Side-chain replacements in a minibinder against a Clostridium ESAT-6-like protein

The target is an ESAT-6-like protein from Clostridium.

Target sequence: MADKIRLTVSEIDHTASVFAKNGQDIENVLKALTNEKNKLVSSWEGDAAKAFSSEFDQFAPQVTQFAKLVEQIGQQLKSASKTMQDTDAKVASALHR

Starting binder sequence: SEEEAIERATREIVRESGGDPAKALRGFMDLYLEMGEEAIESGDEERFERFKRARRRGFRVIVEHEERVREELSR

The predicted pose of the binder on its target:
Amino acid sequence: MADKIRLTVSEIDHTASVFAKNGQDIENVLKALTNEKNKLVSSWEGDAAKAFSSEFDQFAPQVTQFAKLVEQIGQQLKSASKTMQDTDAKVASALHR
Amino acid sequence: SEEEAIERATREIVRESGGDPAKALRGFMDLYLEMGEEAIESGDEERFERFKRARRRGFRVIVEHEERVREELSR
């Protein structure tokens, strides 16, 4: 299904918090897998270990960039929620005149 | 092809992760380590090159999924 789902302010705030936490979680995933890579490589000798370590080191910065993308999505969601709240406040204020 | 198979597997990982980018990444990284270990143990340079291409294609699936999410939120 490619259909979009309309979200309430509360649902957007919750999703924003999940994405912000996920950015940090992704960095923690990278740290854990770096440790796993180091353990794996330490059981090997020679050029194979170096080749795999080099491939991992080339990949790791891309994972960091992905974490930043996820954090940016969280910020965009937070901004959208704030805009919706501000609009609701303006409408409510106008109606109470 | 092996690249297509990795793309399909990665899309399944994304689907199983329920919109959680960190969970999707962890699933892909586990697959990456398994493929890398197999490629190194094979001793086959061509197989290692295929492993590197598979990593690029699989990770692209993960990144592009979240880029589409971001684009949809902008509209």
């Amino acid at each position: 299904m490619a259909d979009k789902i309309r979200l309430t302010v509360s649902e957007i705030d919750h999703t924003a918090s999940v994405f912000a936490k996920n950015g940090q979680d992704i960095e923690n995933v990278l740290k854990a897998l770096t440790n796993e890579k180091n353990k794996l490589v330490s059981s090997w000798e020679g050029d194979a270990a170096k080749a795999f370590s080099s491939e991992f080191d080339q990949f790791a910065p891309q994972v960091t960039q992905f974490a930043k993308l996820v954090e940016q999505i969280g910020q965009q969601l937070k901004s959208a929620s704030k805009t919706m709240q501000d609009t609701d406040a303006k409408v409510a204020s106008a109606l109470h005149r | 092809s092996e690249e297509e198979a990795i793309e399909r597997a990665t899309r399944e990982i994304v689907r199983e992760s329920g919109g959680d980018p960190a969970k999707a990444l962890r699933g892909f990284m586990d697959l990456y380590l398994e493929m890398g270990e197999e490629a190194i143990e094979s001793g086959d340079e061509e197989r290692f090159e295929r492993f590197k291409r598979a990593r690029r294609r699989g990770f692209r699936v993960i990144v592009e999924h979240e880029e589409r999410v971001r684009e949809e939120l902008s509209r």

All structures and binding effects are predictions from computer-modelled interfaces, not measurements.

The first design carries D20N, in the loop before binder helix 2, where the aspartate grazes target N22. Predicted binding is stronger, and this becomes the best design so far. The asparagine makes the same marginal contact, so the contacts do not explain the gain; removing a negative charge near target D25 may help.

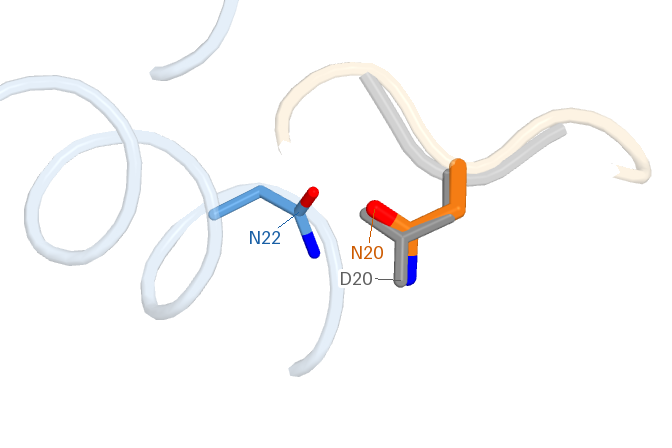
D20N beside target N22, with the old side chain gray, the new one orange and target residues blue. Each close-up shows one of several predicted models, with close polar atoms joined by dashes; the description keeps to bonds found in a majority of the models.

The next design adds L25Y/I40M/E66A/R75Q. On helix 2, L25 rests on target I26 and F66, and I40 on target W44 and F52; E66 on helix 3 meets target F66 and L69, while terminal R75 has no consistent partner. The result is much weaker predicted binding. M40 reaches more of the target, but Y25 exchanges target F66 for V63, and other helix 2 contacts disappear. The bulky tyrosine may unseat the helix, although its effect is not isolated.

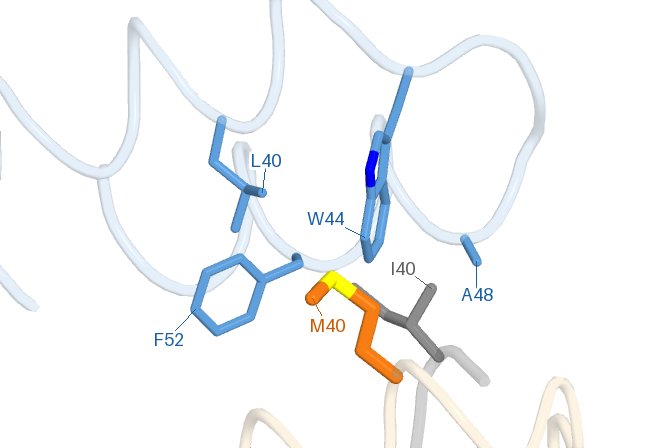
I40M with target L40, W44, A48 and F52.

K52E/I62V alters helix 3, where K52 lies against target E55 and I62 against target F66. Binding is predicted to be much weaker, and the complex cannot be modelled reliably. Repulsion between the new glutamate and target E55 is plausible, as is poorer packing by the shorter valine.

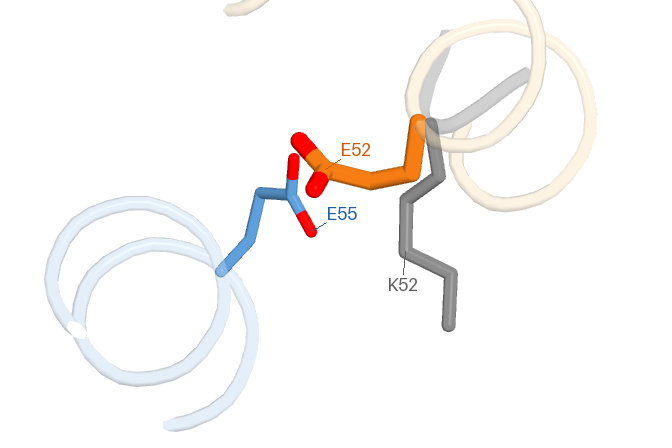
K52E near target E55, superimposed on the earlier design's pose.

I40E/R70S replaces the isoleucine on target W44 and F52 and a helix 3 arginine that lies along target L69, I73 and Q76 and hydrogen-bonds to Q72. Predicted binding is about the same, and neither replacement is kept. E40 touches target W44 and A48, while S70 hydrogen-bonds to target Q72 and Q76. New polar contacts may offset lost packing.

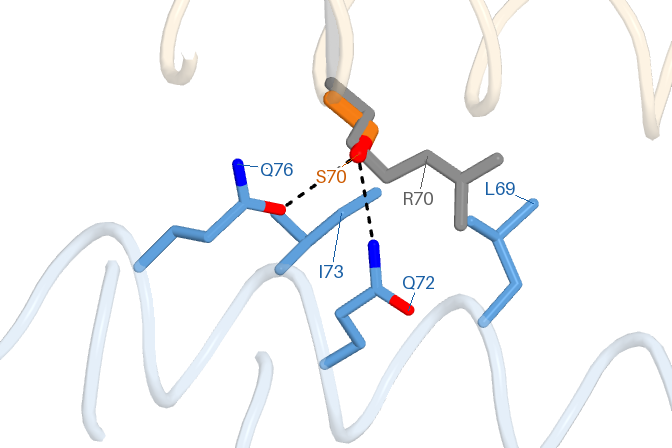
R70S with target L69, Q72, I73 and Q76.

In E66A/S74L, toward the end of helix 3, the original glutamate contacts target F66 and L69 and the serine brushes target Q76. The pair gives stronger predicted binding and joins D20N in the best design so far. A66 sits against target F19 and F66, L74 reaches target L77, and binder V69 and L73 pick up target F19 and I12, respectively. Nonpolar side chains probably suit this hydrophobic patch, though neither replacement can be credited alone.

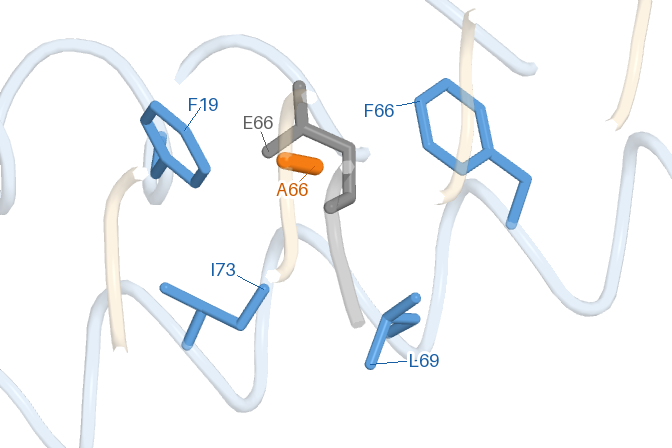
E66A with target F19, F66, L69 and I73.

P21I/M29L/I62M/R70K spans both contacting helices. P21 meets target F19, F66 and V70; M29 meets target L33, F56, F59 and V63; I62 touches target F66; and R70 touches target I73 and hydrogen-bonds to Q76. Predicted binding becomes far weaker. I21 and M62 keep the same partners, but L29 loses target F56, K70 loses the hydrogen bond, and the backbone of binder A22 no longer bonds to target N22. Even chemically similar side chains may disturb the fit by changing its shape.

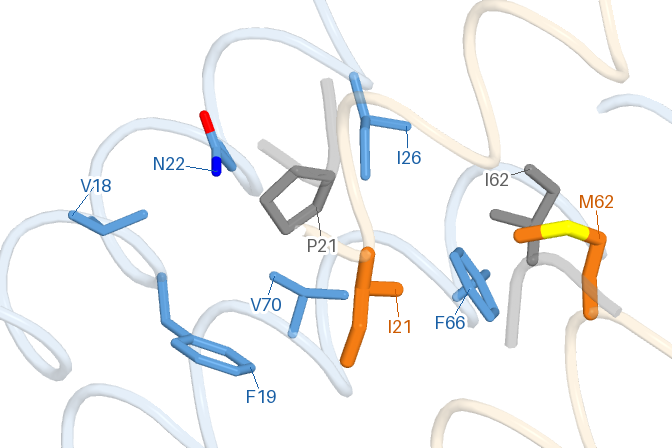
P21I/I62M with target V18, F19, N22, I26, F66 and V70.

F28Q/K52R changes a helix 2 ring that rests on target F59 and the lysine beside target E55. Much weaker binding is predicted. Although R52 forms a salt bridge with target E55, Q28 has no stable contact, and binder L25, M29 and Y32 each lose some packing. The salt bridge apparently cannot make up for the lost hydrophobic contact.

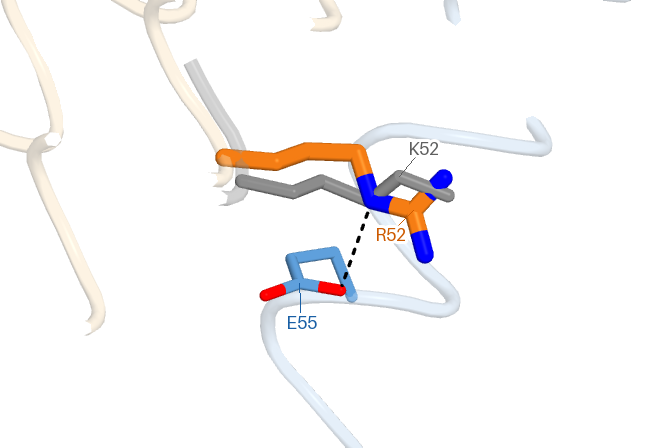
K52R beside target E55.

In R26V/E37V/I62R/E67M, the original R26 lies across target V29 and L33, E37 touches target W44, I62 touches target F66, and E67 skims target L69 and I73. Predicted binding is far weaker, with no dependable model of the complex. Placing a charged arginine against target F66 is one possible cause, but there are no contacts to confirm it.

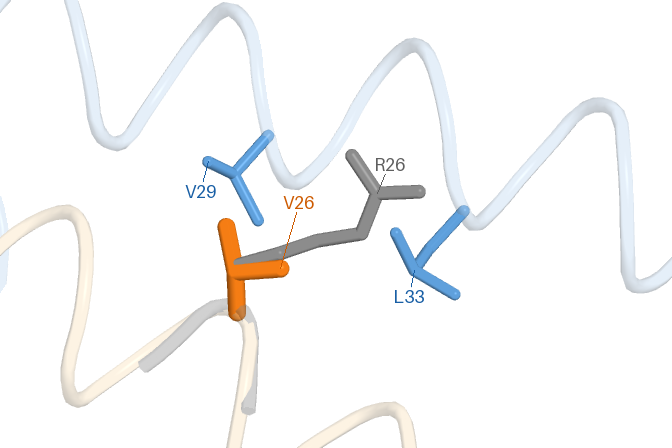
R26V near target V29 and L33, overlaid on the earlier design's pose.

G18D/L25N replaces a loop glycine without a regular partner and the leucine that now contacts target I26, V29 and F66. This design has weaker predicted binding. D18 stays out of contact, and N25 retains only target I26. A small polar amide probably covers this nonpolar surface less well than leucine.

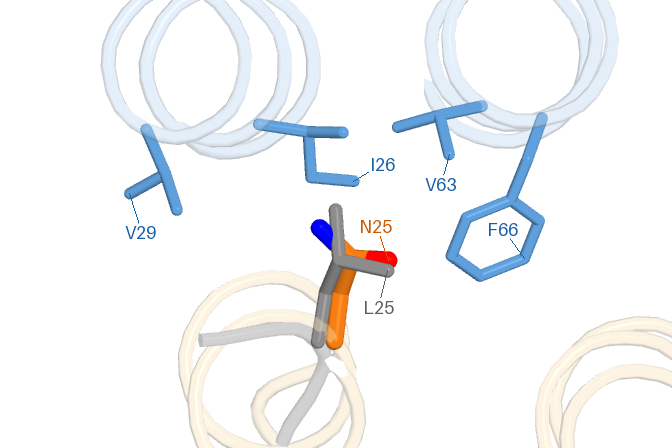
L25N with target I26, V29, V63 and F66.

F28Q is next tested alone, replacing the ring on target F59. Binding is predicted to be weaker. Q28 again makes no lasting contact, binder L25 loses target F66, and binder Y32 loses packing against target E55 and F59. The phenylalanine thus seems to support its neighbours as well. The drop is smaller than with F28Q/K52R, suggesting that K52R adds to the loss in that pair despite its salt bridge.

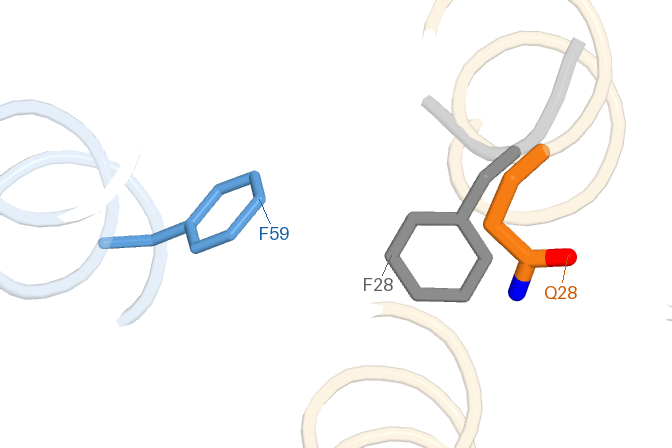
F28Q beside target F59.

L25N alone removes the leucine from target I26, V29 and F66. Predicted binding comes out weaker, so the loss does not require G18D. N25 touches target I26 and F66 but not V29, and binder A22 loses its backbone hydrogen bond to target N22. Together with the tyrosine variant, this suggests that the position suits a medium-sized hydrophobic side chain.

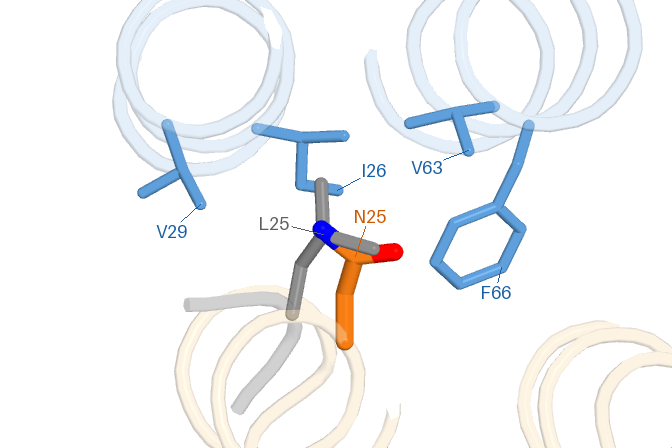
L25N among target I26, V29, V63 and F66.

The following design is N20S/A22V/F28M/R70N. Beforehand, N20 grazes target V18 and N22, A22 sits against target N22 and D25, F28 meets target F59, and R70 engages target I73 and Q76. Predicted binding is much weaker, and the binder's placement is uncertain. Branched valine might crowd the start of helix 2, or methionine might substitute poorly for the ring, but the cause is unresolved.

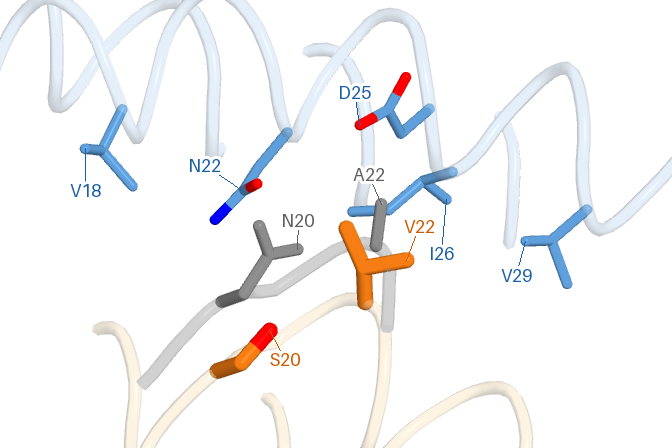
A22V/N20S placed on the earlier design's pose, with target V18, N22, D25, I26 and V29.

Y32F/I40V trims two helix 2 side chains. Y32 lies among target E55, F56 and F59 and hydrogen-bonds to the F56 backbone; I40 covers target W44, A48 and F52. The prediction is for far weaker binding. Both new residues keep those packing partners, but F32 lacks the hydrogen bond, and binder A22 loses its bond to target N22. The tyrosine hydroxyl probably matters, although I40V may contribute.

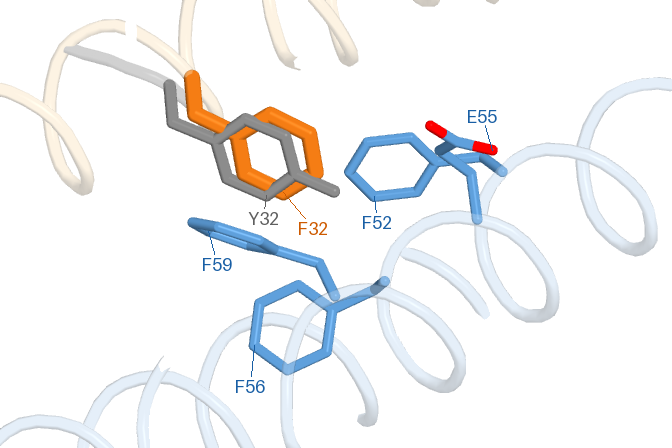
Y32F with target F52, E55, F56 and F59.

A22S/G36I/I40L/R70V replaces the alanine on target N22 and D25, a helix 2 glycine just reaching target F52, the isoleucine on target W44, A48 and F52, and the arginine on target I73 and Q76. Modelled binding is weaker. S22 adds a hydrogen bond to target N22 and I36 packs against target F52, but V70 cannot hydrogen-bond to target Q76 as arginine does, and binder R55 loses its bond to target Q62. These losses may outweigh the additions.

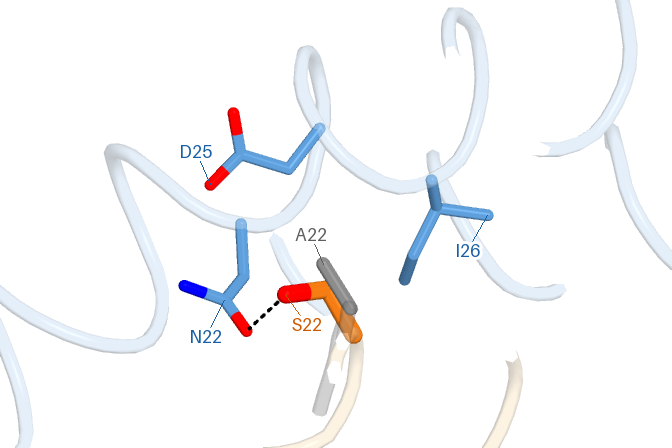
A22S with target N22, D25 and I26.

E37L/E67N removes two glutamates, one against target W44 and the other at the fringe of target L69 and I73. Weaker predicted binding follows. L37 adds target L40 and N67 remains peripheral, while binder L25 and R26 lose target V29 and L33, respectively. A gain at one end of helix 2 may cost packing farther along it.

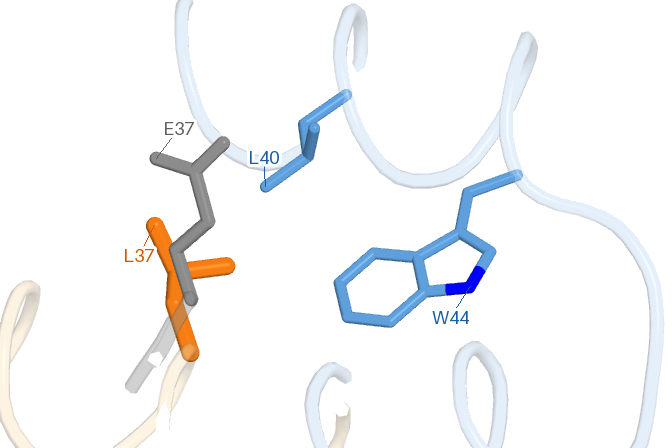
E37L with target L40 and W44.

In R26A/G36I/I40F/E67L, the original R26 covers target V29 and L33, and I40 covers target W44, A48 and F52. G36 lightly touches target F52, as E67 does target L69 and I73. The combination makes predicted binding weaker. I36 and L67 gain packing, but A26 loses contact and F40 keeps only target A48. Alanine is probably too short, and phenylalanine may be too bulky.

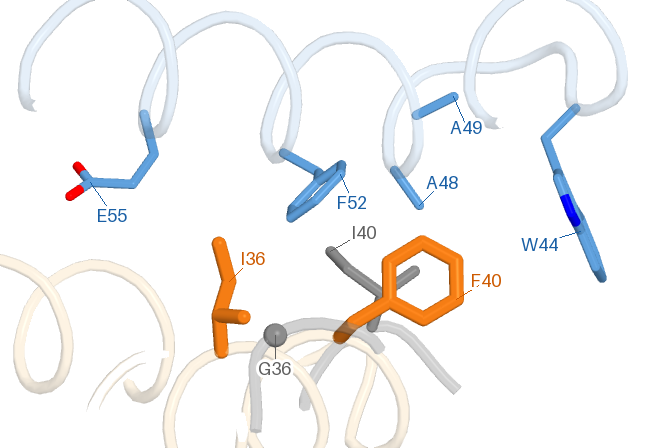
I40F/G36I with target W44, A48, A49, F52 and E55.

G19H replaces a loop glycine that grazes target F19. Predicted binding is essentially unchanged, and the best design so far remains D20N/E66A/S74L. The histidine's contact is equally marginal, which likely explains the lack of effect.

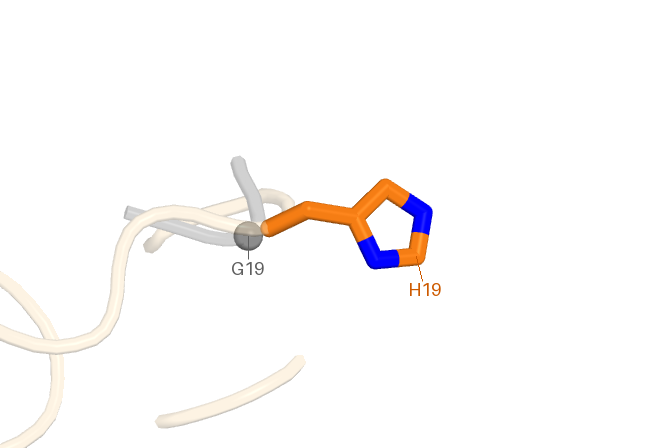
G19H, with no target residue near enough to be drawn.

A5E/N20Q/F48L/F51L involves a helix 1 alanine with no consistent target contact, the loop asparagine skimming target V18 and N22, and two helix 3 rings: F48 on target A51 and F52, and F51 on target F52 and E55. Binding is predicted to be stronger, and all four replacements are kept. The leucines preserve the rings' partners, while E5 and Q20 add none. Binder Y32 now hydrogen-bonds to target E55, binder L33 reaches target K37, and binder L25 trades target F66 for V63. Smaller side chains may let the helices settle differently, but no single replacement is isolated.

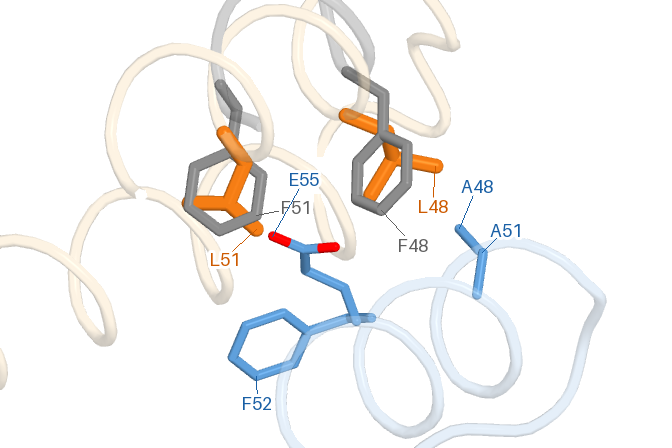
F48L/F51L with target A48, A51, F52 and E55.

The best design overall is A5E/D20Q/F48L/F51L/E66A/S74L, with much stronger predicted binding than the starting binder.

Final binder sequence: SEEEEIERATREIVRESGGQPAKALRGFMDLYLEMGEEAIESGDEERLERLKRARRRGFRVIVEHAERVREELLR

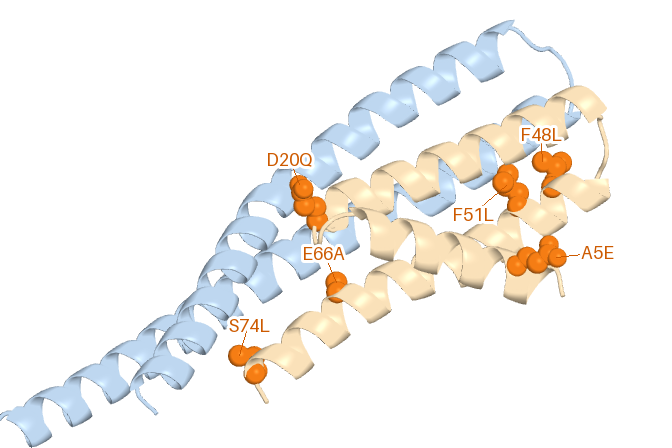
The final complex, with the target pale blue, the binder pale orange and side chains that differ from the start as orange spheres.

The predictions favor a binder whose helices 2 and 3 cover the target's long hydrophobic face. The clearest preferences are for binder L25, against target I26, V29 and V63, and binder F28, against target F59; a polar amide at either position weakens predicted binding. Combined replacements suggest keeping binder P21, M29 and I62, and favor leucines at 48 and 51 beside target F52, alanine at 66 beside target F19 and F66, and leucine at 74 beside target L77.

Around this core, the favored design keeps a small A22 against target N22, a long R26 across target V29 and L33, a hydrogen-bonding Y32, positively charged K52 and R55 near target E55, and a hydrogen-bond donor at 70 for target Q76. Less certainly, the predictions argue against a bulky ring at binder position 25 or 40, a negative charge at 52 and a charged residue at 62. Added local contacts tend not to strengthen predicted binding when existing packing or hydrogen bonds are lost elsewhere.